The target is a DUF306 domain-containing protein from Alphaproteobacteria.

Target sequence: MQATRGSIQFLGRLSGAGELACDGEPMGHATFEIDGFRARTGEVVGSGEIRMTPAELDRAFGRTNLTLTTDEGRVLAVRFSGKRHNASENAAHADITGDLPAAKHWRR

Starting nanobody (VHH), numbered sequentially along the chain: QVQLVESGGGLVQVGGSLRLSCVVSGSVYDDYFIGWYRQAPGKRREMVADINDDGTTNYAGSVKGRFTISRDNAKKTSYLQMNNVKPEDTGVYYCRLFDDSFYWGQGTQVTVSS

Here is the predicted structure of the unmutated complex.
């Protein structure tokens, strides 16, 4: 029994590509670079960058229920964080949850 | 509520040095993870350096050997020592903390002039 809280652990970085959608509506092709962490609860969460065309990011930024389906078939929940500095930017920072690799499968 | 305040930014000449500080206020556990990111105009926010509670560090390749991250747990402060700065180091530097949630500071501007 894991009766005590766990510790925070940086797990490594995950990069790849996939398709971003909002409630099933396609938003566009994305590439990503995600830092993975194990929270004290044992949950794996991520913080990273999503790269898309500026127009696609404008449509997606601020939306809820965003999912990124990676080329490997993982379904990630995406929530863009912070604010865009320039509408012509092709990258935005996001908090990532969902079907991230289990803690033991990350590369450091 | 957790807040991060960066300081120490400013104008620095190419080849010079600058030390940034990030002070953490509010309730956090002692084993929080903290790091530094930077963003130049028109560019993505990119990782610069981070440090675990046990002192383990990671650096972006572009700053390795020039920048040093450290932390003082008693003061709840992280430092980023920037040596031999280059024009590409110009940008807003943010600290990021993970303590079951992610927190960002408001940033401090670093401008490298020739």

All structures and binding effects described here were computed, and none was measured.

## Mutant 1: F98->M

Swapping F98->M in CDR3 gave a poorer predicted binder than the starting design, which remained the incumbent. Neither version could be placed reliably on the target, so contacts offered no explanation.

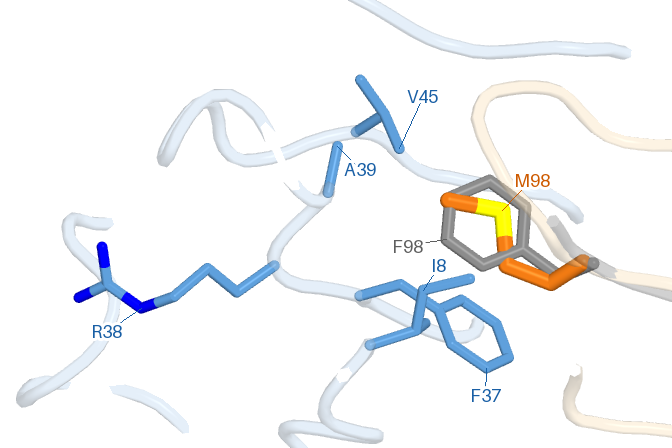
F98->M near target I8, F37, A39 and V45, with the old side chain in gray, the new one in orange and target residues in blue. In every panel, a dashed line is a polar contact in that particular model; some don't hold up in repeat predictions, and the text doesn't count them.

## Mutant 2: F33->I, D50->Y

With F33->I in CDR1 and D50->Y in CDR2, computed binding went up, and this mutant became the incumbent. A credible binding mode emerged, with I33 against target I8, Q9, F10 and F37, and Y50 against target F10. Both side chains suited this largely hydrophobic patch, but their contributions could not be separated here.

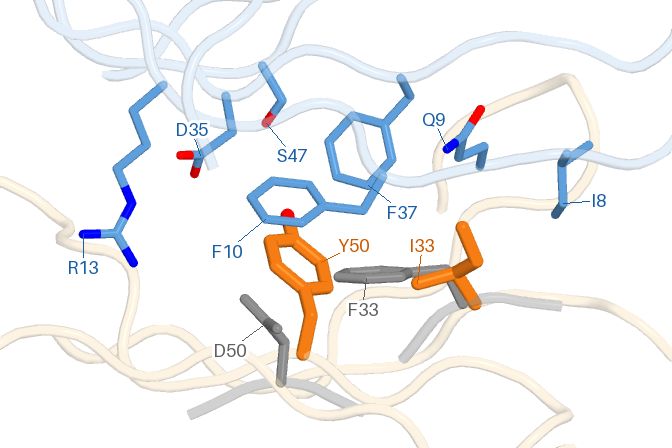
F33->I and D50->Y with target I8, Q9, F10 and F37.

## Mutant 3: F98->Y

The CDR3 swap F98->Y underperformed the incumbent in silico and was dropped. F98 had rested on target I8, F37, A39 and V45, whereas the mutant's placement was uncertain. The added hydroxyl may have fitted poorly among these nonpolar residues, at least in this background.

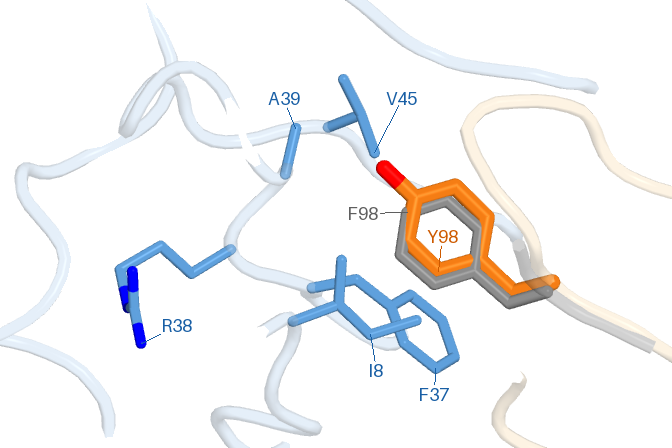
F98->Y beside target I8, F37, A39 and V45.

## Mutant 4: I33->V

I33->V in CDR1 was predicted to be deleterious and was not kept. I33 had touched target I8, Q9, F10 and F37, and with valine the model no longer settled on a binding mode. One carbon shorter, valine probably filled the patch less well.

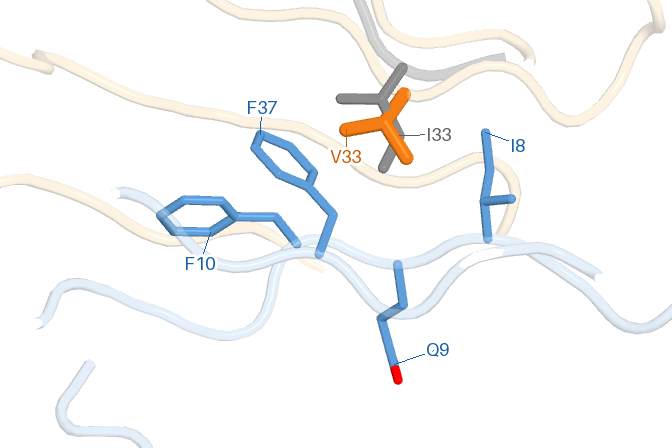
I33->V facing target I8, Q9, F10 and F37.

## Mutant 5: T56->D, N58->Y, F98->Y, D99->S

Combining T56->D and N58->Y in CDR2 with F98->Y and D99->S in CDR3 produced a better predicted binder, and all four were carried forward. Y58 kept the contact N58 had made with target F10 and also reached target R108, whose flat guanidinium group suits an aromatic neighbor. D56 lost threonine's faint contact with that arginine. Y98 held target I8 and F37 but left A39 and V45.

S99 gave up the salt bridge to target R40, and binder D100 also let go of R40, while binder D31 gained a backbone hydrogen bond to it. No single swap could be credited, though F98->Y had lowered computed binding on its own.

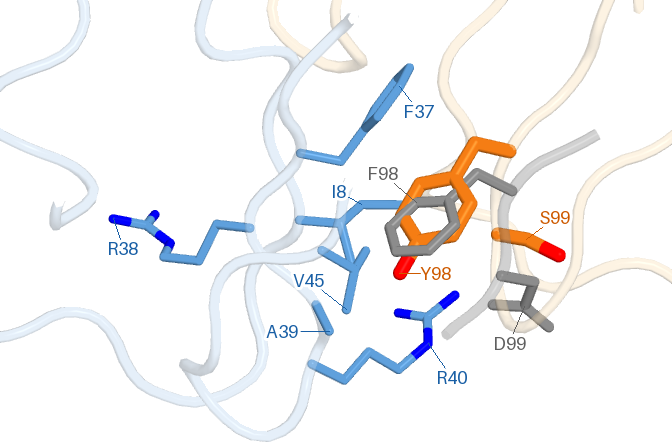
F98->Y and D99->S with target I8, F37, A39, R40 and V45.

## Mutant 6: T57->I

Computed binding rose sharply with T57->I in CDR2, making this the new incumbent. T57 had made no consistent target contact, while I57 hydrogen-bonded to target R108 through its backbone. Binder M47 moved from target R13 to F10, and binder N52 shifted its hydrogen bond from the backbone of target F10 to that of I8. Since the isoleucine side chain did not meet the target, it probably acted indirectly, by changing how CDR2 sat.

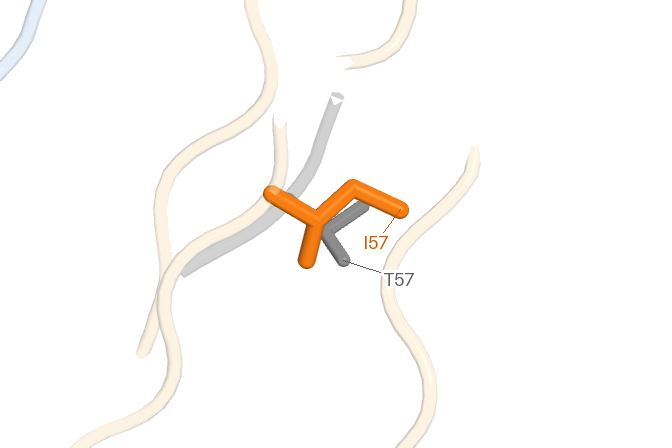
T57->I, with the old binder laid onto the new pose and no target residue close enough to be drawn.

## Mutant 7: I33->W

I33->W in CDR1 made a much poorer predicted binder and was discarded. Tryptophan touched target I8, F10 and F37, as isoleucine had, but CDR2 lost the D53 hydrogen bond to target S7, the D56 salt bridge to target R108 and the Y50 contact with target F37. The bulky ring may have displaced that loop, and new bonds from binder R96 to target D35 and S47 did not compensate.

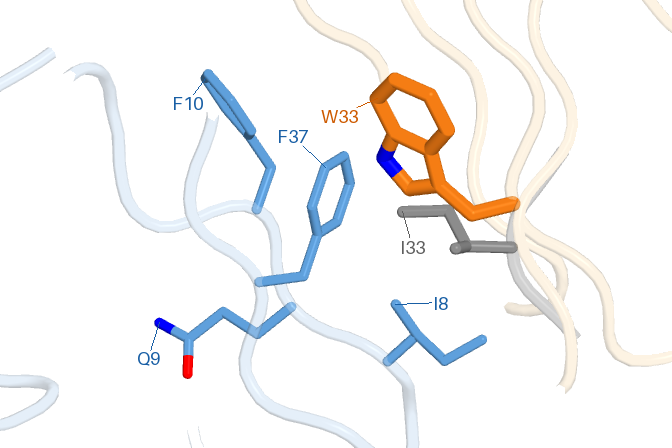
I33->W against target I8, Q9, F10 and F37.

## Mutant 8: Y32->P

Y32->P in CDR1 was predicted to be strongly deleterious, so the incumbent stood. Y32 had only grazed target I8, yet the mutant could not be docked with any certainty. Proline restricts the backbone and lacks an amide hydrogen, so it may have distorted the loop between the contact residues D31 and I33.

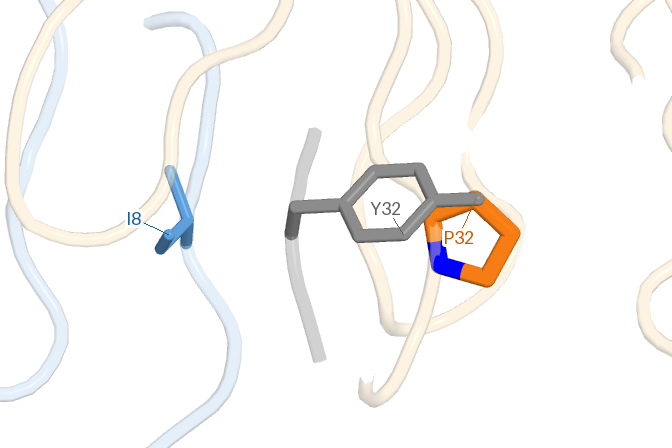
Y32->P near target I8, with the mutant laid onto the earlier design's pose.

## Mutant 9: D31->I

After D31->I in CDR1, computed binding fell steeply, and the swap was rejected. Isoleucine still lay against target R40 but could not form aspartate's salt bridge. The binder's I33 also left target F10, and its D53 and D56 lost their bonds to target S7 and R108. A purely nonpolar side chain seemed a poor partner for this arginine.

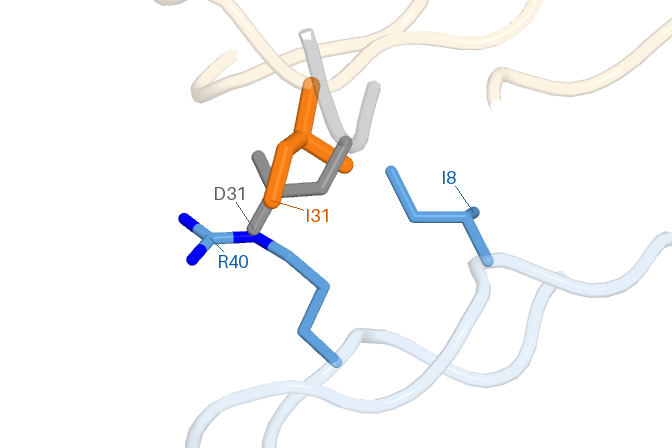
D31->I with target I8 and R40.

## Mutant 10: I33->L, Y50->D

Together, I33->L in CDR1 and Y50->D in CDR2 were predicted to be roughly neutral, and the incumbent was retained. Leucine kept target I8 and F37 but missed F10. D50 only brushed target F10 and F37, while binder M47 and R96 took up contact with F37, where Y50 had rested. The two swaps could each have been neutral or could have offset one another.

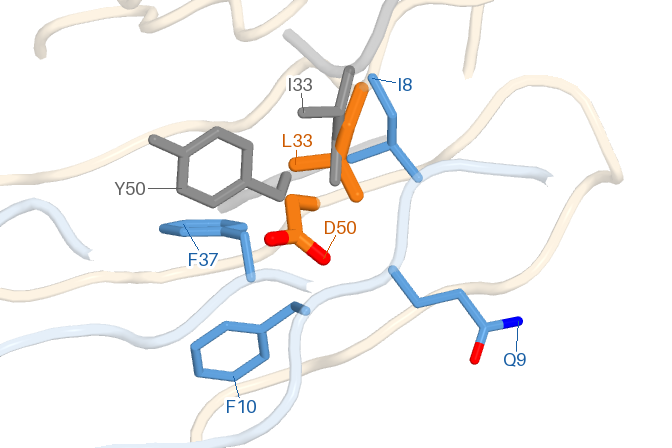
I33->L and Y50->D beside target I8, Q9, F10 and F37.

## Mutant 11: Y50->D

Alone, Y50->D in CDR2 outperformed the incumbent in silico and replaced it, restoring the starting residue. Again D50 made little contact, binder M47 and R96 closed on target F37, and binder R44 reached target E33. R96 gave up its bonds to target S47 and D95.

The smaller side chain probably left its neighbors room to approach. The result also suggested that leucine had cancelled this gain in mutant 10, and that I33 had been the useful swap in mutant 2.

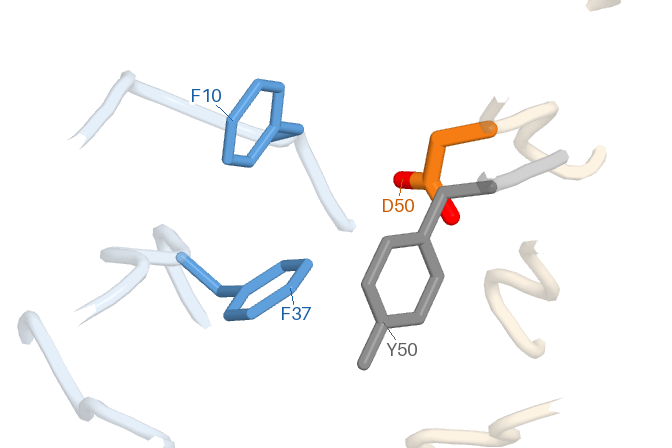
Y50->D next to target F10 and F37.

## Mutant 12: D31->N, D100->N

Computed binding held about steady with D31->N in CDR1 and D100->N in CDR3, and neither was adopted. Both salt bridges to target R40 gave way to hydrogen bonds, one from the N31 backbone and one from N100. Set beside mutant 9, this suggested that R40 needed polar partners more than it needed negative charge.

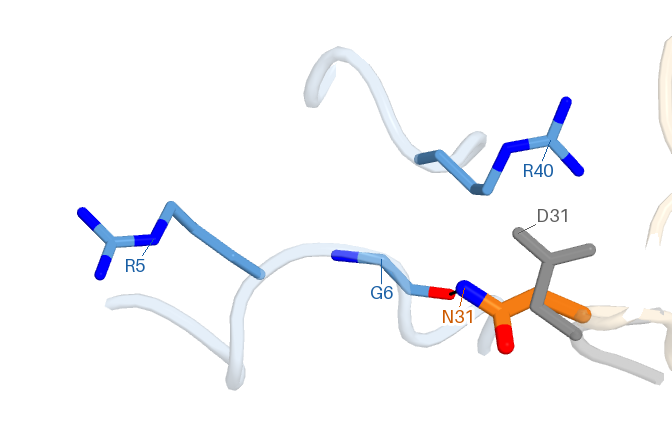
D31->N with target R5, G6 and R40.

## Mutant 13: D31->N, N52->V

Pairing D31->N in CDR1 with N52->V in CDR2 gave a far poorer predicted binder, which was set aside. No dependable pose remained. D31 had been salt-bridged to target R40, and N52 had hydrogen-bonded to the backbone of target I8, which a valine side chain cannot do. As N31 had been tolerated in mutant 12, valine was the likelier cause, though it was not tested alone.

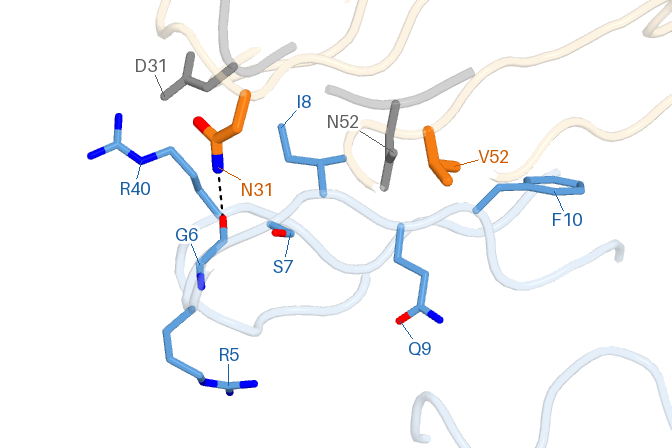
D31->N and N52->V near target S7, I8, Q9, F10 and R40.

## Mutant 14: D100->E

D100->E in CDR3 performed about as well as the incumbent in silico and was not taken up. The longer acid lost the salt bridge to target R40 and only skimmed target R5. That bridge again appeared dispensable.

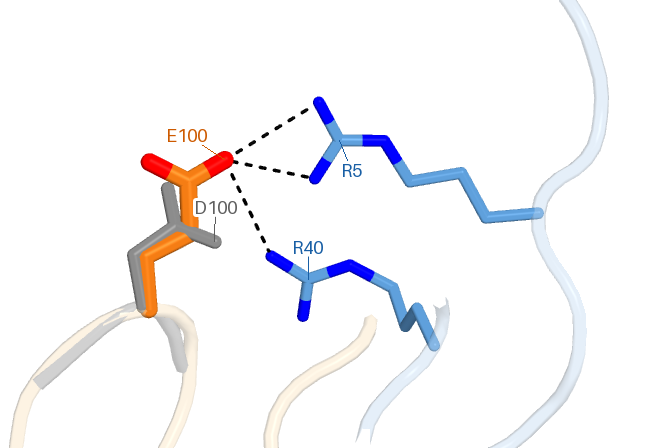
D100->E with target R5 and R40.

## Mutant 15: Y58->N, Y98->F, S99->D, D100->E

The set of Y58->N in CDR2 and Y98->F, S99->D and D100->E in CDR3 underperformed by a wide margin in silico, leaving the incumbent in place. CDR3 looked well engaged: F98 added target F37, D99 made a backbone hydrogen bond to target R40, and E100 kept the salt bridge to it.

However, N58 hydrogen-bonded to target R108 where the Y58 ring had lain against it, and binder I57 lost its backbone bond to that arginine. Binder I33 and M47 also left target Q9 and F37, respectively. A weaker CDR2 hold was a plausible cause, but the swaps could not be disentangled.

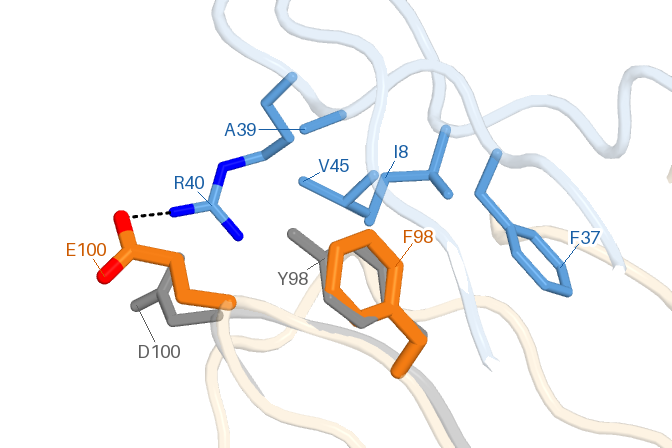
Y98->F and D100->E with target I8, F37, A39, R40 and V45.

## Mutant 16: F102->L

F102->L in CDR3 sent computed binding far down and was not retained. The phenyl ring had spanned target F37, V45, G46, S47 and D95, while leucine reached only S47. Glycine's lack of a side chain probably leaves a flat spot on this strand that a broad ring covers better than a branched chain.

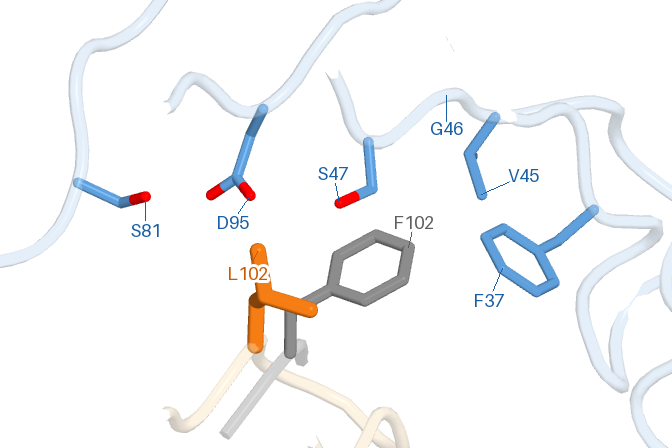
F102->L over target F37, V45, G46, S47 and D95.

## Mutant 17: I33->T

The CDR1 swap I33->T yielded a poorer predicted binder, and isoleucine stayed. Threonine held target I8 and F37 but lost Q9 and F10, and binder D53 lost its hydrogen bond to target S7. Like valine, it was probably too short, and it also brought a hydroxyl to a mostly nonpolar site.

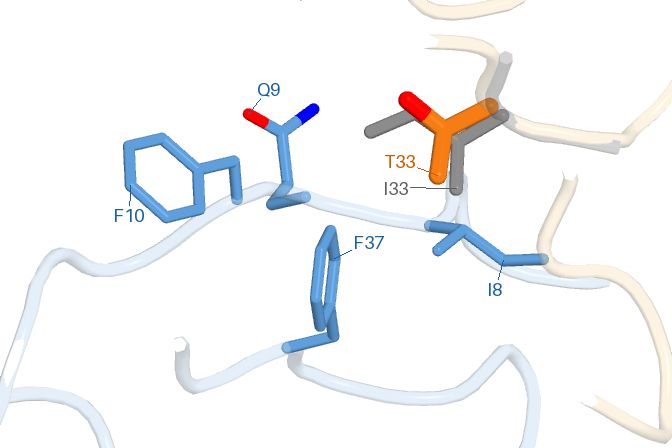
I33->T beside target I8, Q9, F10 and F37.

## Mutant 18: I33->W

Tried on the incumbent that now carried D50, I33->W in CDR1 was predicted to be highly deleterious and was dropped. W33 touched target I8, F10 and F37 but not Q9. Binder D53 traded its hydrogen bond to target S7 for one to the I8 backbone, binder D56 lost target R108, and binder M47 left target F37. Removing the Y50 ring had apparently not made room for tryptophan.

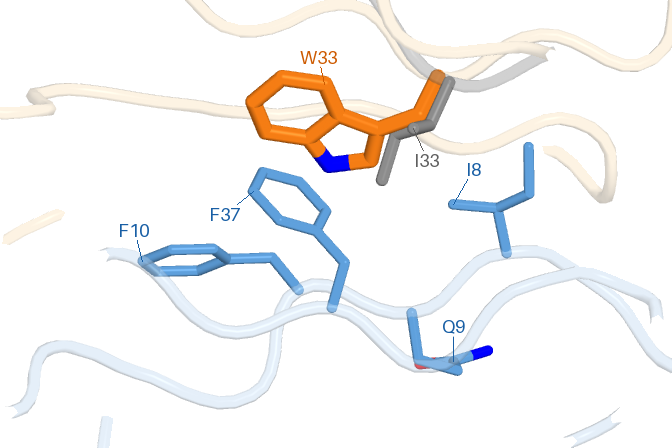
I33->W with target I8, Q9, F10 and F37.

## What this target wants

Mutant 11 was the best design overall and a far better predicted binder than the start, with a confidently modelled interface. It carried F33->I, T56->D, T57->I, N58->Y, F98->Y and D99->S.

Final sequence: QVQLVESGGGLVQVGGSLRLSCVVSGSVYDDYIIGWYRQAPGKRREMVADINDDGDIYYAGSVKGRFTISRDNAKKTSYLQMNNVKPEDTGVYYCRLYSDSFYWGQGTQVTVSS

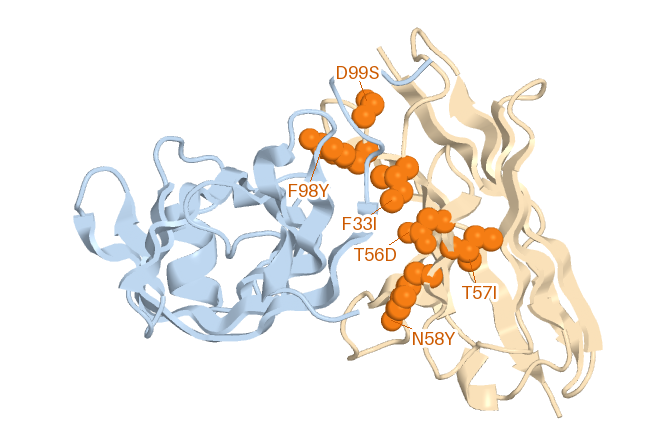
The final complex, with the target in pale blue, the binder in pale orange and side chains that differ from the start as orange spheres.

The predictions favored closely fitted hydrophobic cover of target I8, F10, F37 and V45. Binder position 33 did best with isoleucine, and position 102 did much better with phenylalanine than with leucine. M47 and an aromatic residue at 98 completed the cover, with no consistent preference between phenylalanine and tyrosine. Once these were in place, position 50 favored the small aspartate over tyrosine.

Around that core, the favored CDR2 held target R108 through D56, the I57 backbone and the Y58 ring, and bonded to target S7 and the I8 backbone through D53, D54 and N52. Target R40 favored a polar residue at binder position 31, while position 100 tolerated aspartate, glutamate or asparagine. In the framework, Y37 bonded to target D35, R44 paired with target E33 and E49, and W104 lay on target H93, though none of these was varied.

The predictions argued against shrinking or enlarging I33, placing proline at 32 or isoleucine at 31, and giving up the ring at 102. Less certainly, they also disfavored replacing N52 or Y58.